The starting design was a 93-residue, four-helix minibinder that lay with its first two helices against the target, a bacterial thiamine-binding protein domain-containing protein.

Target sequence: MAVVQISCTPLGEGSGGLSKFVAGCLQLVKESGLNYQLTPMGTILEGELDEIFALVRKMHESPFNAGAHRVSTLIKIDDRRDREHTMERKMRSVEEQLVE

Starting binder sequence: GGISLKEIKELAEEFFKDLLEENEDKEDLIELAKNHLFMSFEYFKLIYGPEIAEDFAELMSDVFEKFAEELDEEYAEKMKEILEEFAEYVKEN

Folding the sequences together gives this model.
């Protein structure tokens, strides 16, 4: 289970009218069915990492579809597995590091 | 559901601190910070409605001021202009 903070920001848009970019991204989040929390700095997503990345890719694209020409997207991933890992999963992770 | 005002402030402060640390081009950093500040008001309106969003705008202005203090003095007037623009954006939107 991962927690991902994402902020998609259009650049070079000048004055106001940013609501369409936020609305476009929020629509995608709502359609995804993932657990989410909106914040002033963007969206926190919770779920399986592959599902989150698929959504994030769409969210990055959304401002371009709404007319943006440059988008900066920040992604912060906190993937906590140490409390929910079985002993078997914990052992496999260590072995993978040793092979490298 | 929502997060507390304290958590919102802490999240925003951490966000701007990370932005500062990860962007060496100060003009790009300032444009990014401005756009995130303005978009925060749009997020607040969608989550909480326009009346509550105005209270959060004041909180975000305070966070942005602290962020602006981390920049060289040559940017101080530009950051002040951004805060004035944000205040107008909030009134008009």
């Amino acid at each position: 289970m991962a927690v991902v903070q994402i902020s998609c920001t259009p650049l070079g848009e000048g004055s106001g009218g940013l609501s369409k970019f936020v609305a476009g991204c929020l629509q995608l989040v709502k359609e995804s069915g993932l657990n989410y929390q909106l914040t002033p700095m963007g969206t926190i997503l919770e779920g399986e990492l592959d599902e989150i990345f698929a959504l994030v890719r769409k969210m990055h694209e959304s401002p371009f579809n709404a007319g943006a020409h440059r988008v900066s997207t920040l992604i912060k991933i906190d993937d906590r597995r140490d409390r929910e890992h079985t002993m078997e999963r914990k052992m496999r992770s260590v072995e993978e590091q040793l092979v490298e | 559901g929502g997060i507390s005002l304290k958590e919102i402030k802490e999240l925003a402060e951490e966000f701007f601190k990370d932005l500062l640390e990860e962007n060496e081009d100060k003009e790009d950093l300032i444009e990014l910070a401005k756009n995130h500040l303005f978009m925060s008001f749009e997020y607040f309106k969608l989550i909480y409605g326009p009346e509550i969003a105005e209270d959060f705008a004041e909180l975000m202005s305070d966070v942005f001021e602290k962020f602006a203090e981390e920049l060289d003095e040559e940017y101080a007037e530009k950051m002040k202009e951004i805060l004035e623009e944000f205040a107008e954006y909030v009134k008009e939107n």

Helix 1 covered the target's Pro40–Met41 loop and formed salt bridges with its Lys76. Helix 2 ran from the target's Arg70, across Thr9 on a strand, to the helical residues Leu18, Val22 and Leu26. All structures and effects were computed, by comparing predicted interfaces, rather than measured. Each mutant was built on and judged against the reference, the best design up to that point.

The first mutant combined G2N, L46V, M60S and Y89Q, and the predicted effect was strongly unfavorable for binding. Binder Val46 still reached target Leu26, but Ser60 only grazed target Pro40, where methionine had packed. Faint contacts at binder positions 2 and 89 faded, and the pose shifted. Losing hydrophobic cover on the proline may have contributed, though no mutation was isolated.

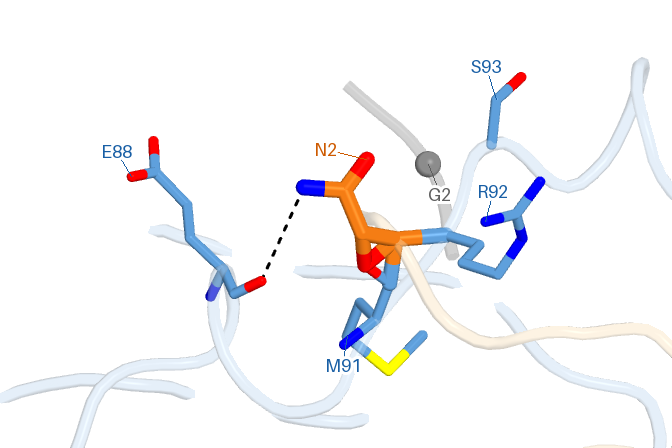
G2N near target Glu88, Met91, Arg92 and Ser93, with the old binder laid onto the new pose, the old side chain gray, the new one orange and target residues blue. The close-ups each come from a single predicted structure, whose polar contacts are dashed; the text counts only contacts that most of the models share.

The A12Y and F15V mutant was expected to bind far less tightly than the reference. Binder Ala12 had rested on target Met41, and Phe15 had spanned the target's Ser7, Met41 and Leu74. No reliable pose emerged, so crowding by tyrosine and a gap left by valine remained conjectures.

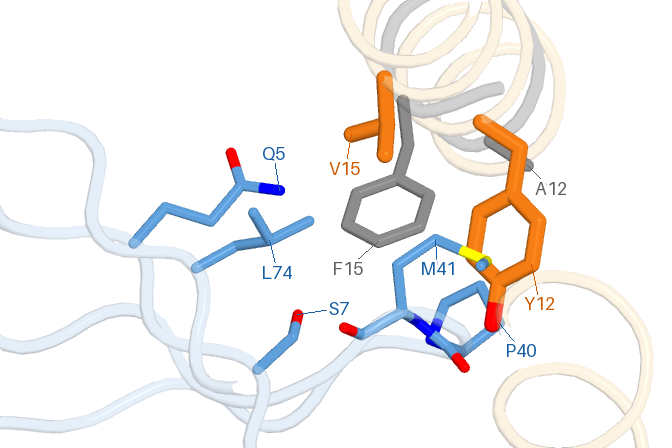
A12Y and F15V laid onto the earlier pose, beside target Ser7, Met41 and Leu74.

Modelling estimated that L59M left binding about unchanged. Neither side chain at this helix 3 position held a lasting contact with the target, and the starting design remained the reference.

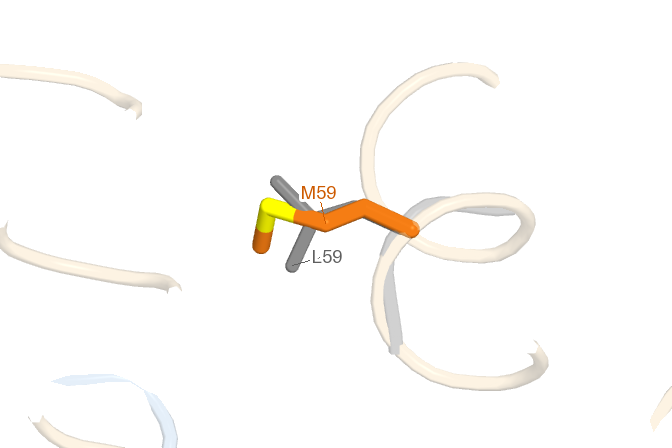
L59M, with the old binder laid onto the new pose and no target residue close enough to draw.

The binder with Y43R was predicted to outbind the reference, and replaced it. On helix 2, tyrosine had lain against the target's Val22, Leu38 and Gly42. Arginine kept Val22 and Gly42, added Pro40 and Met41, and hydrogen-bonded to the target's Ser7 and Pro40 backbone. Its long stem apparently preserved packing while its tip reached polar partners.

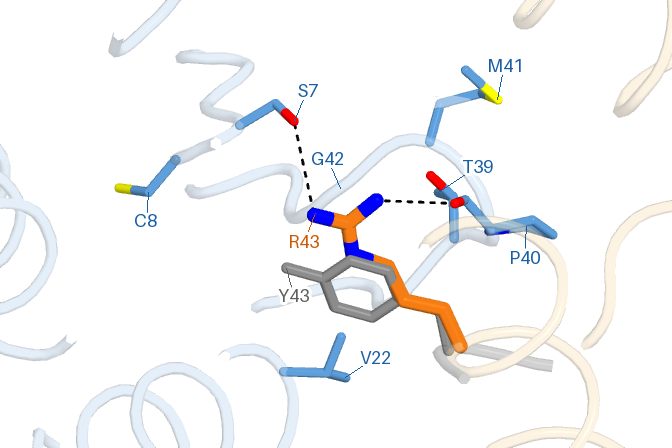
Y43R among target Ser7, Val22, Pro40, Met41 and Gly42.

For H36R with E42D, the computed effect on binding was favorable, and both were carried forward. Binder His36 had hydrogen-bonded to target Ser7 and Thr9, whereas Arg36 only brushed target Thr9 and Leu74. Binder Asp42 touched target Ser19 as glutamate had. The mutated sites offered little explanation, but elsewhere binder Asn35 gained a hydrogen bond to target Ser15, and binder Arg43 one to the target's Cys8 backbone.

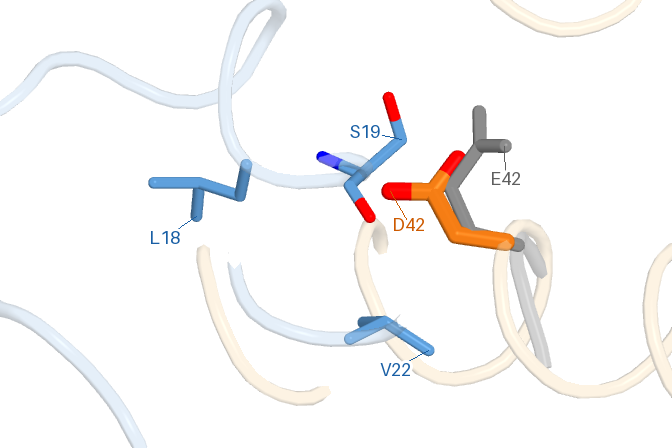
E42D beside target Leu18, Ser19 and Val22.

The F38V mutant was expected to bind much more weakly than the reference. The helix 2 phenylalanine had leaned on the target's loop residue Ser15, while valine met Leu18 instead. Helix 1 also lost packing against target Thr39, Pro40 and Met41, suggesting that the ring helped seat the whole binder.

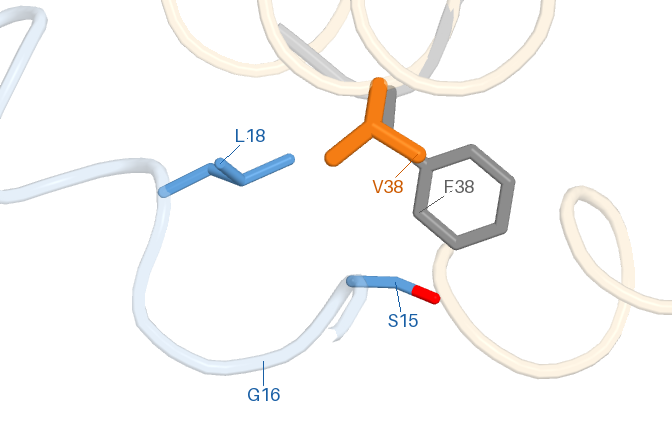
F38V beside target Ser15, Gly16 and Leu18.

By the model's estimate, I8M, F15W, F38A and R43V together sharply diminished binding. Binder Met8 and Trp15 retained some of the old packing, but Ala38 left target Ser15. Binder Val43 kept only target Val22, with none of arginine's hydrogen bonds, and the pose moved. Either truncation on helix 2 could have been costly.

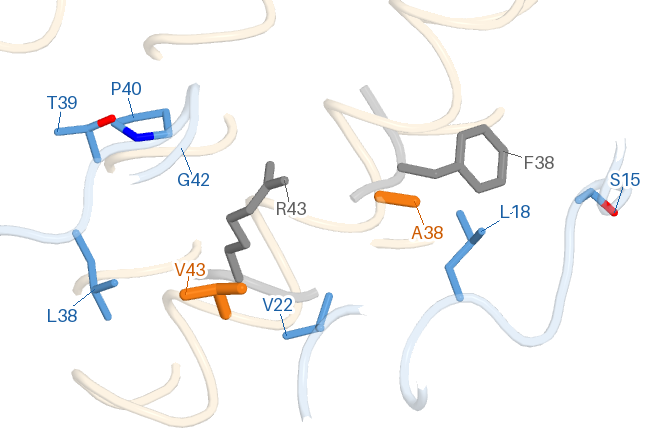
R43V and F38A with target Ser15, Leu18, Val22 and Pro40.

The binder with F44R roughly matched the reference in predicted binding and was not kept. Arginine lay against target Pro40 as phenylalanine had, so this helix 2 contact did not seem to need a ring.

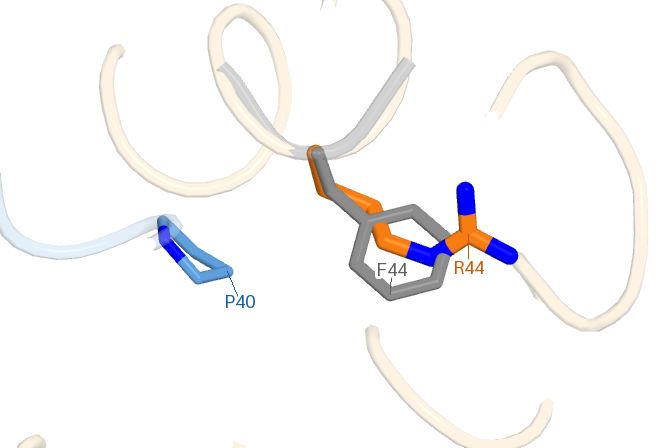
F44R beside target Pro40.

For S40D, the predicted effect on binding was highly unfavorable. Like serine, aspartate touched target Pro40, and it added a hydrogen bond to the Met41 backbone. Yet the pose shifted, binder Ala12 left target Met41, and binder Asp18 lost its salt bridge to target Lys76. A larger, charged group probably could not fit against this loop without displacing the binder.

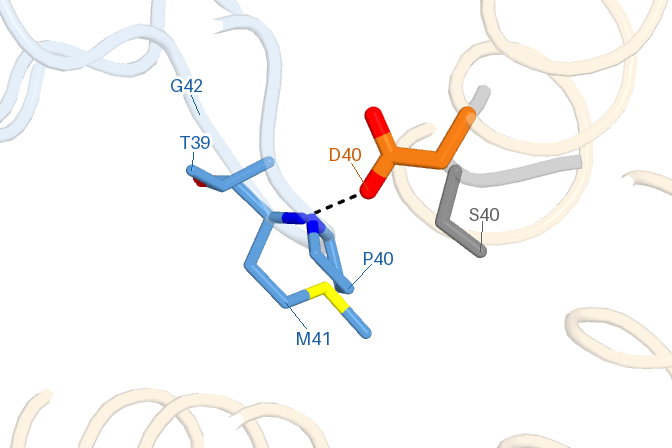
S40D beside target Thr39 through Gly42, with the old binder laid onto the new pose.

The L32D mutant was expected to bind less tightly than the reference. Early in helix 2, leucine had covered the target's Thr9, Leu11 and Ser72. Aspartate kept Leu11 and hydrogen-bonded to Ser72 but gave up Thr9. The new bond probably did not repay the lost packing and the partial burial of a charge.

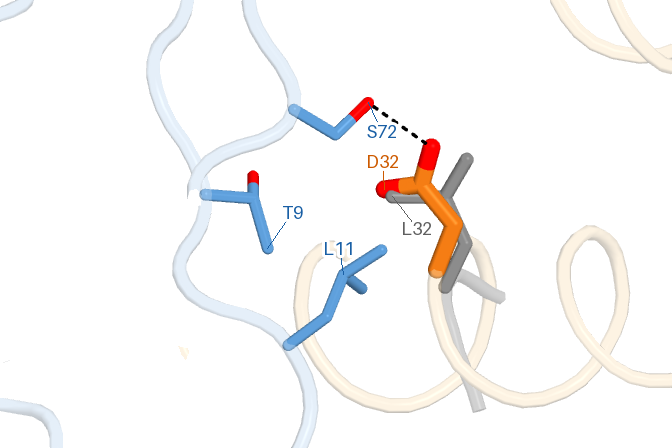
L32D with target Thr9, Leu11 and Ser72.

Modelling indicated that N35G, F44A, L46A and Y89K together boosted binding, and this mutant became the reference. Binder Gly35 gave up hydrogen bonds to target Pro10 and Ser15, Ala44 still met target Pro40, and Ala46 drew back from target Val22 and Leu26. On helix 4, Lys89 traded tyrosine's contact with target Gly16 for a hydrogen bond to the Ser15 backbone. Given how much was lost, the contacts did not readily explain the gain; smaller side chains may have let helix 2 settle more comfortably.

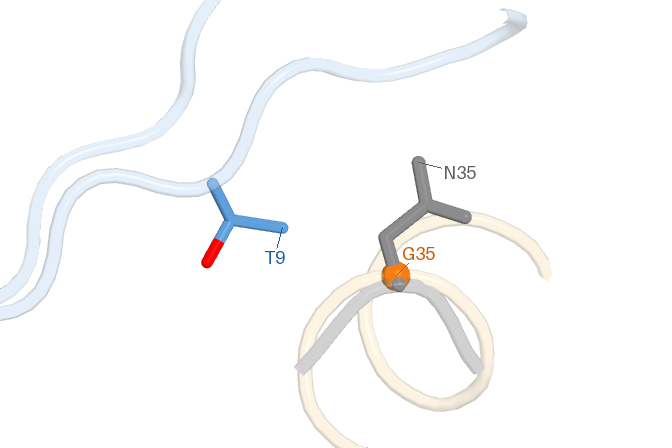
N35G near target Thr9, with the old binder laid onto the new pose.

The binder with E21K and E92N was predicted to bind about as well as the reference and was set aside. Neither position, on helices 1 and 4, engaged the target before or after. Salt bridges to target Lys76 appeared elsewhere without evident benefit.

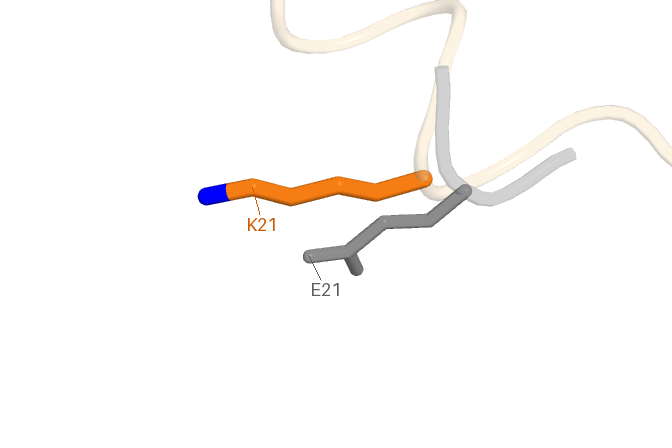
E21K, with no target residue near enough to be drawn.

For E10I, D18M, D42F and F56M, the computed effect on binding was neutral, and the reference stood. Binder Ile10 newly reached target Val94 and Leu98, and Met18 settled against target Leu74. However, binder Phe42 replaced a hydrogen bond to the target's Ser19 backbone with packing, and Met56 loosened the hold on target Pro40. Gains and losses may have cancelled.

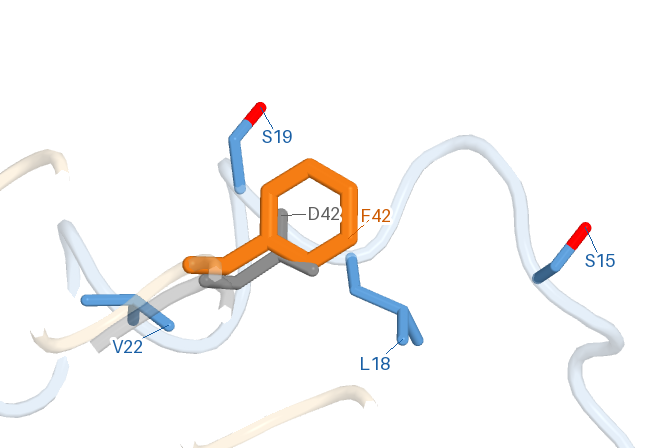
D42F with target Ser15, Leu18, Ser19 and Val22.

The mutant carrying E10G, F15L, I47Y and Y48L was expected to bind more weakly than the reference. Binder Leu15 and Leu48 kept their target partners, Met41 and Pro40, while Tyr47 extended from target Leu38 and Thr39 to Val22 and Leu26. Binder Arg43, however, lost its hydrogen bond to target Ser7. That loss could have mattered, as could a helix-weakening glycine at binder position 10, which stayed off the interface.

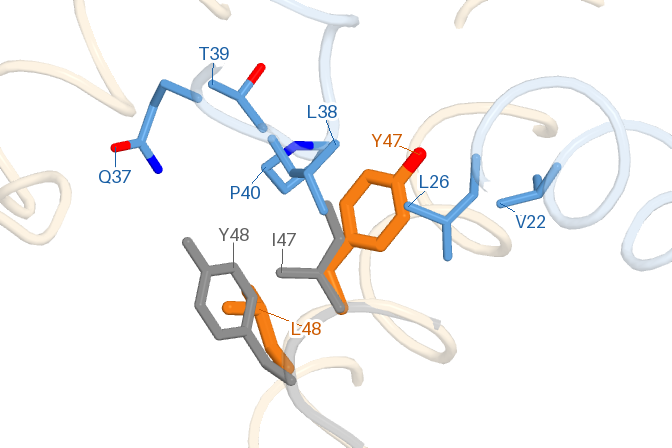
I47Y and Y48L with target Val22, Leu26, Leu38, Thr39 and Pro40.

The model estimated that L32S with R36H diminished binding. Binder Ser32 lost leucine's packing against target Thr9, while His36 hydrogen-bonded to target Thr9 and Ser72, where arginine had hardly engaged. Read alongside L32D, this suggested a preference for a hydrophobic residue at binder position 32, although histidine's share was not separated.

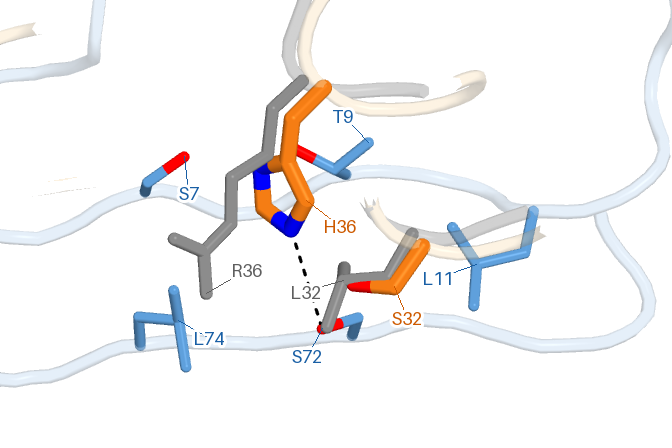
R36H and L32S with target Thr9, Leu11, Ser72 and Leu74.

The binder with R43Y, A44F, A46L and K89Y, all returns to starting residues, was predicted to fall far short of the reference. Binder Tyr43 bonded to the target's Leu38 backbone but lacked arginine's bonds to Ser7, Cys8 and Pro40. Binder Phe44 stayed on target Pro40, Leu46 met target Ala23, and Tyr89 exchanged the bond to target Ser15 for contact with Gly16. The result agreed with the earlier benefit of Y43R, though the other reversions may have contributed.

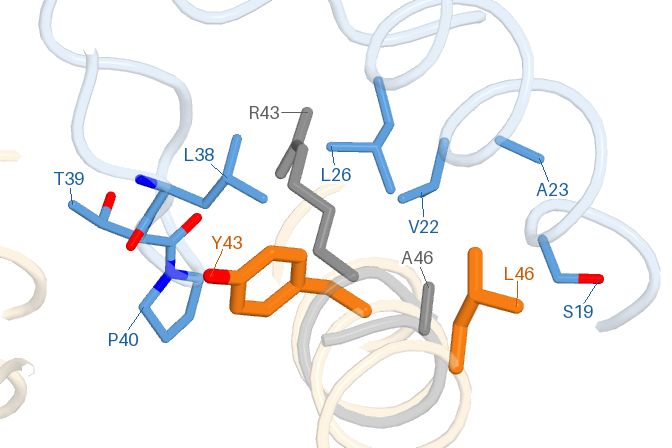
R43Y and A46L with target Val22, Ala23, Leu38, Thr39 and Pro40.

The best design overall therefore carried N35G, H36R, E42D, Y43R, F44A, L46A and Y89K. Its interface was confidently modelled, and its predicted binding was far better than that of the start.

Final binder sequence: GGISLKEIKELAEEFFKDLLEENEDKEDLIELAKGRLFMSFDRAKAIYGPEIAEDFAELMSDVFEKFAEELDEEYAEKMKEILEEFAEKVKEN

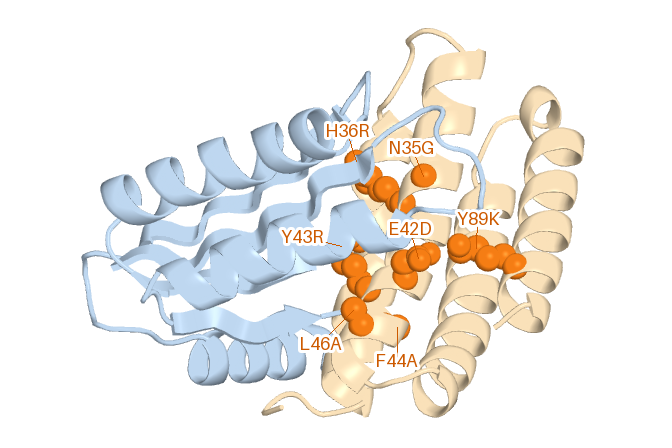
The whole final complex, with the target pale blue, the binder pale orange and side chains that differ from the start as orange spheres.

The predictions favored a binder that enclosed the target's Thr39–Met41 stretch in mostly hydrophobic side chains, here Ile8, Leu11, Ala12, Phe15, Ala44, Ile47, Tyr48, Phe56 and Met60. The best-supported gain was binder Arg43, which packed beside that stretch while bonding to target Ser7 and the Cys8 and Pro40 backbones. Helix 2 also did best with Leu32 on target Thr9 and Phe38 on target Ser15. Binder Met39, against target Pro10, Leu18 and Val22, and binder Asp28, paired with target Arg70, persisted but were never varied. Small residues at binder positions 35, 44 and 46, along with Arg36, Asp42 and Lys89, were favored only in combinations.

The predictions disfavored aspartate at binder positions 32 and 40, a smaller side chain at 38, and every combination that removed Arg43 or Phe15. Additional hydrogen bonds or peripheral packing were not enough by themselves, and every mutant that shifted the pose was predicted to bind far worse.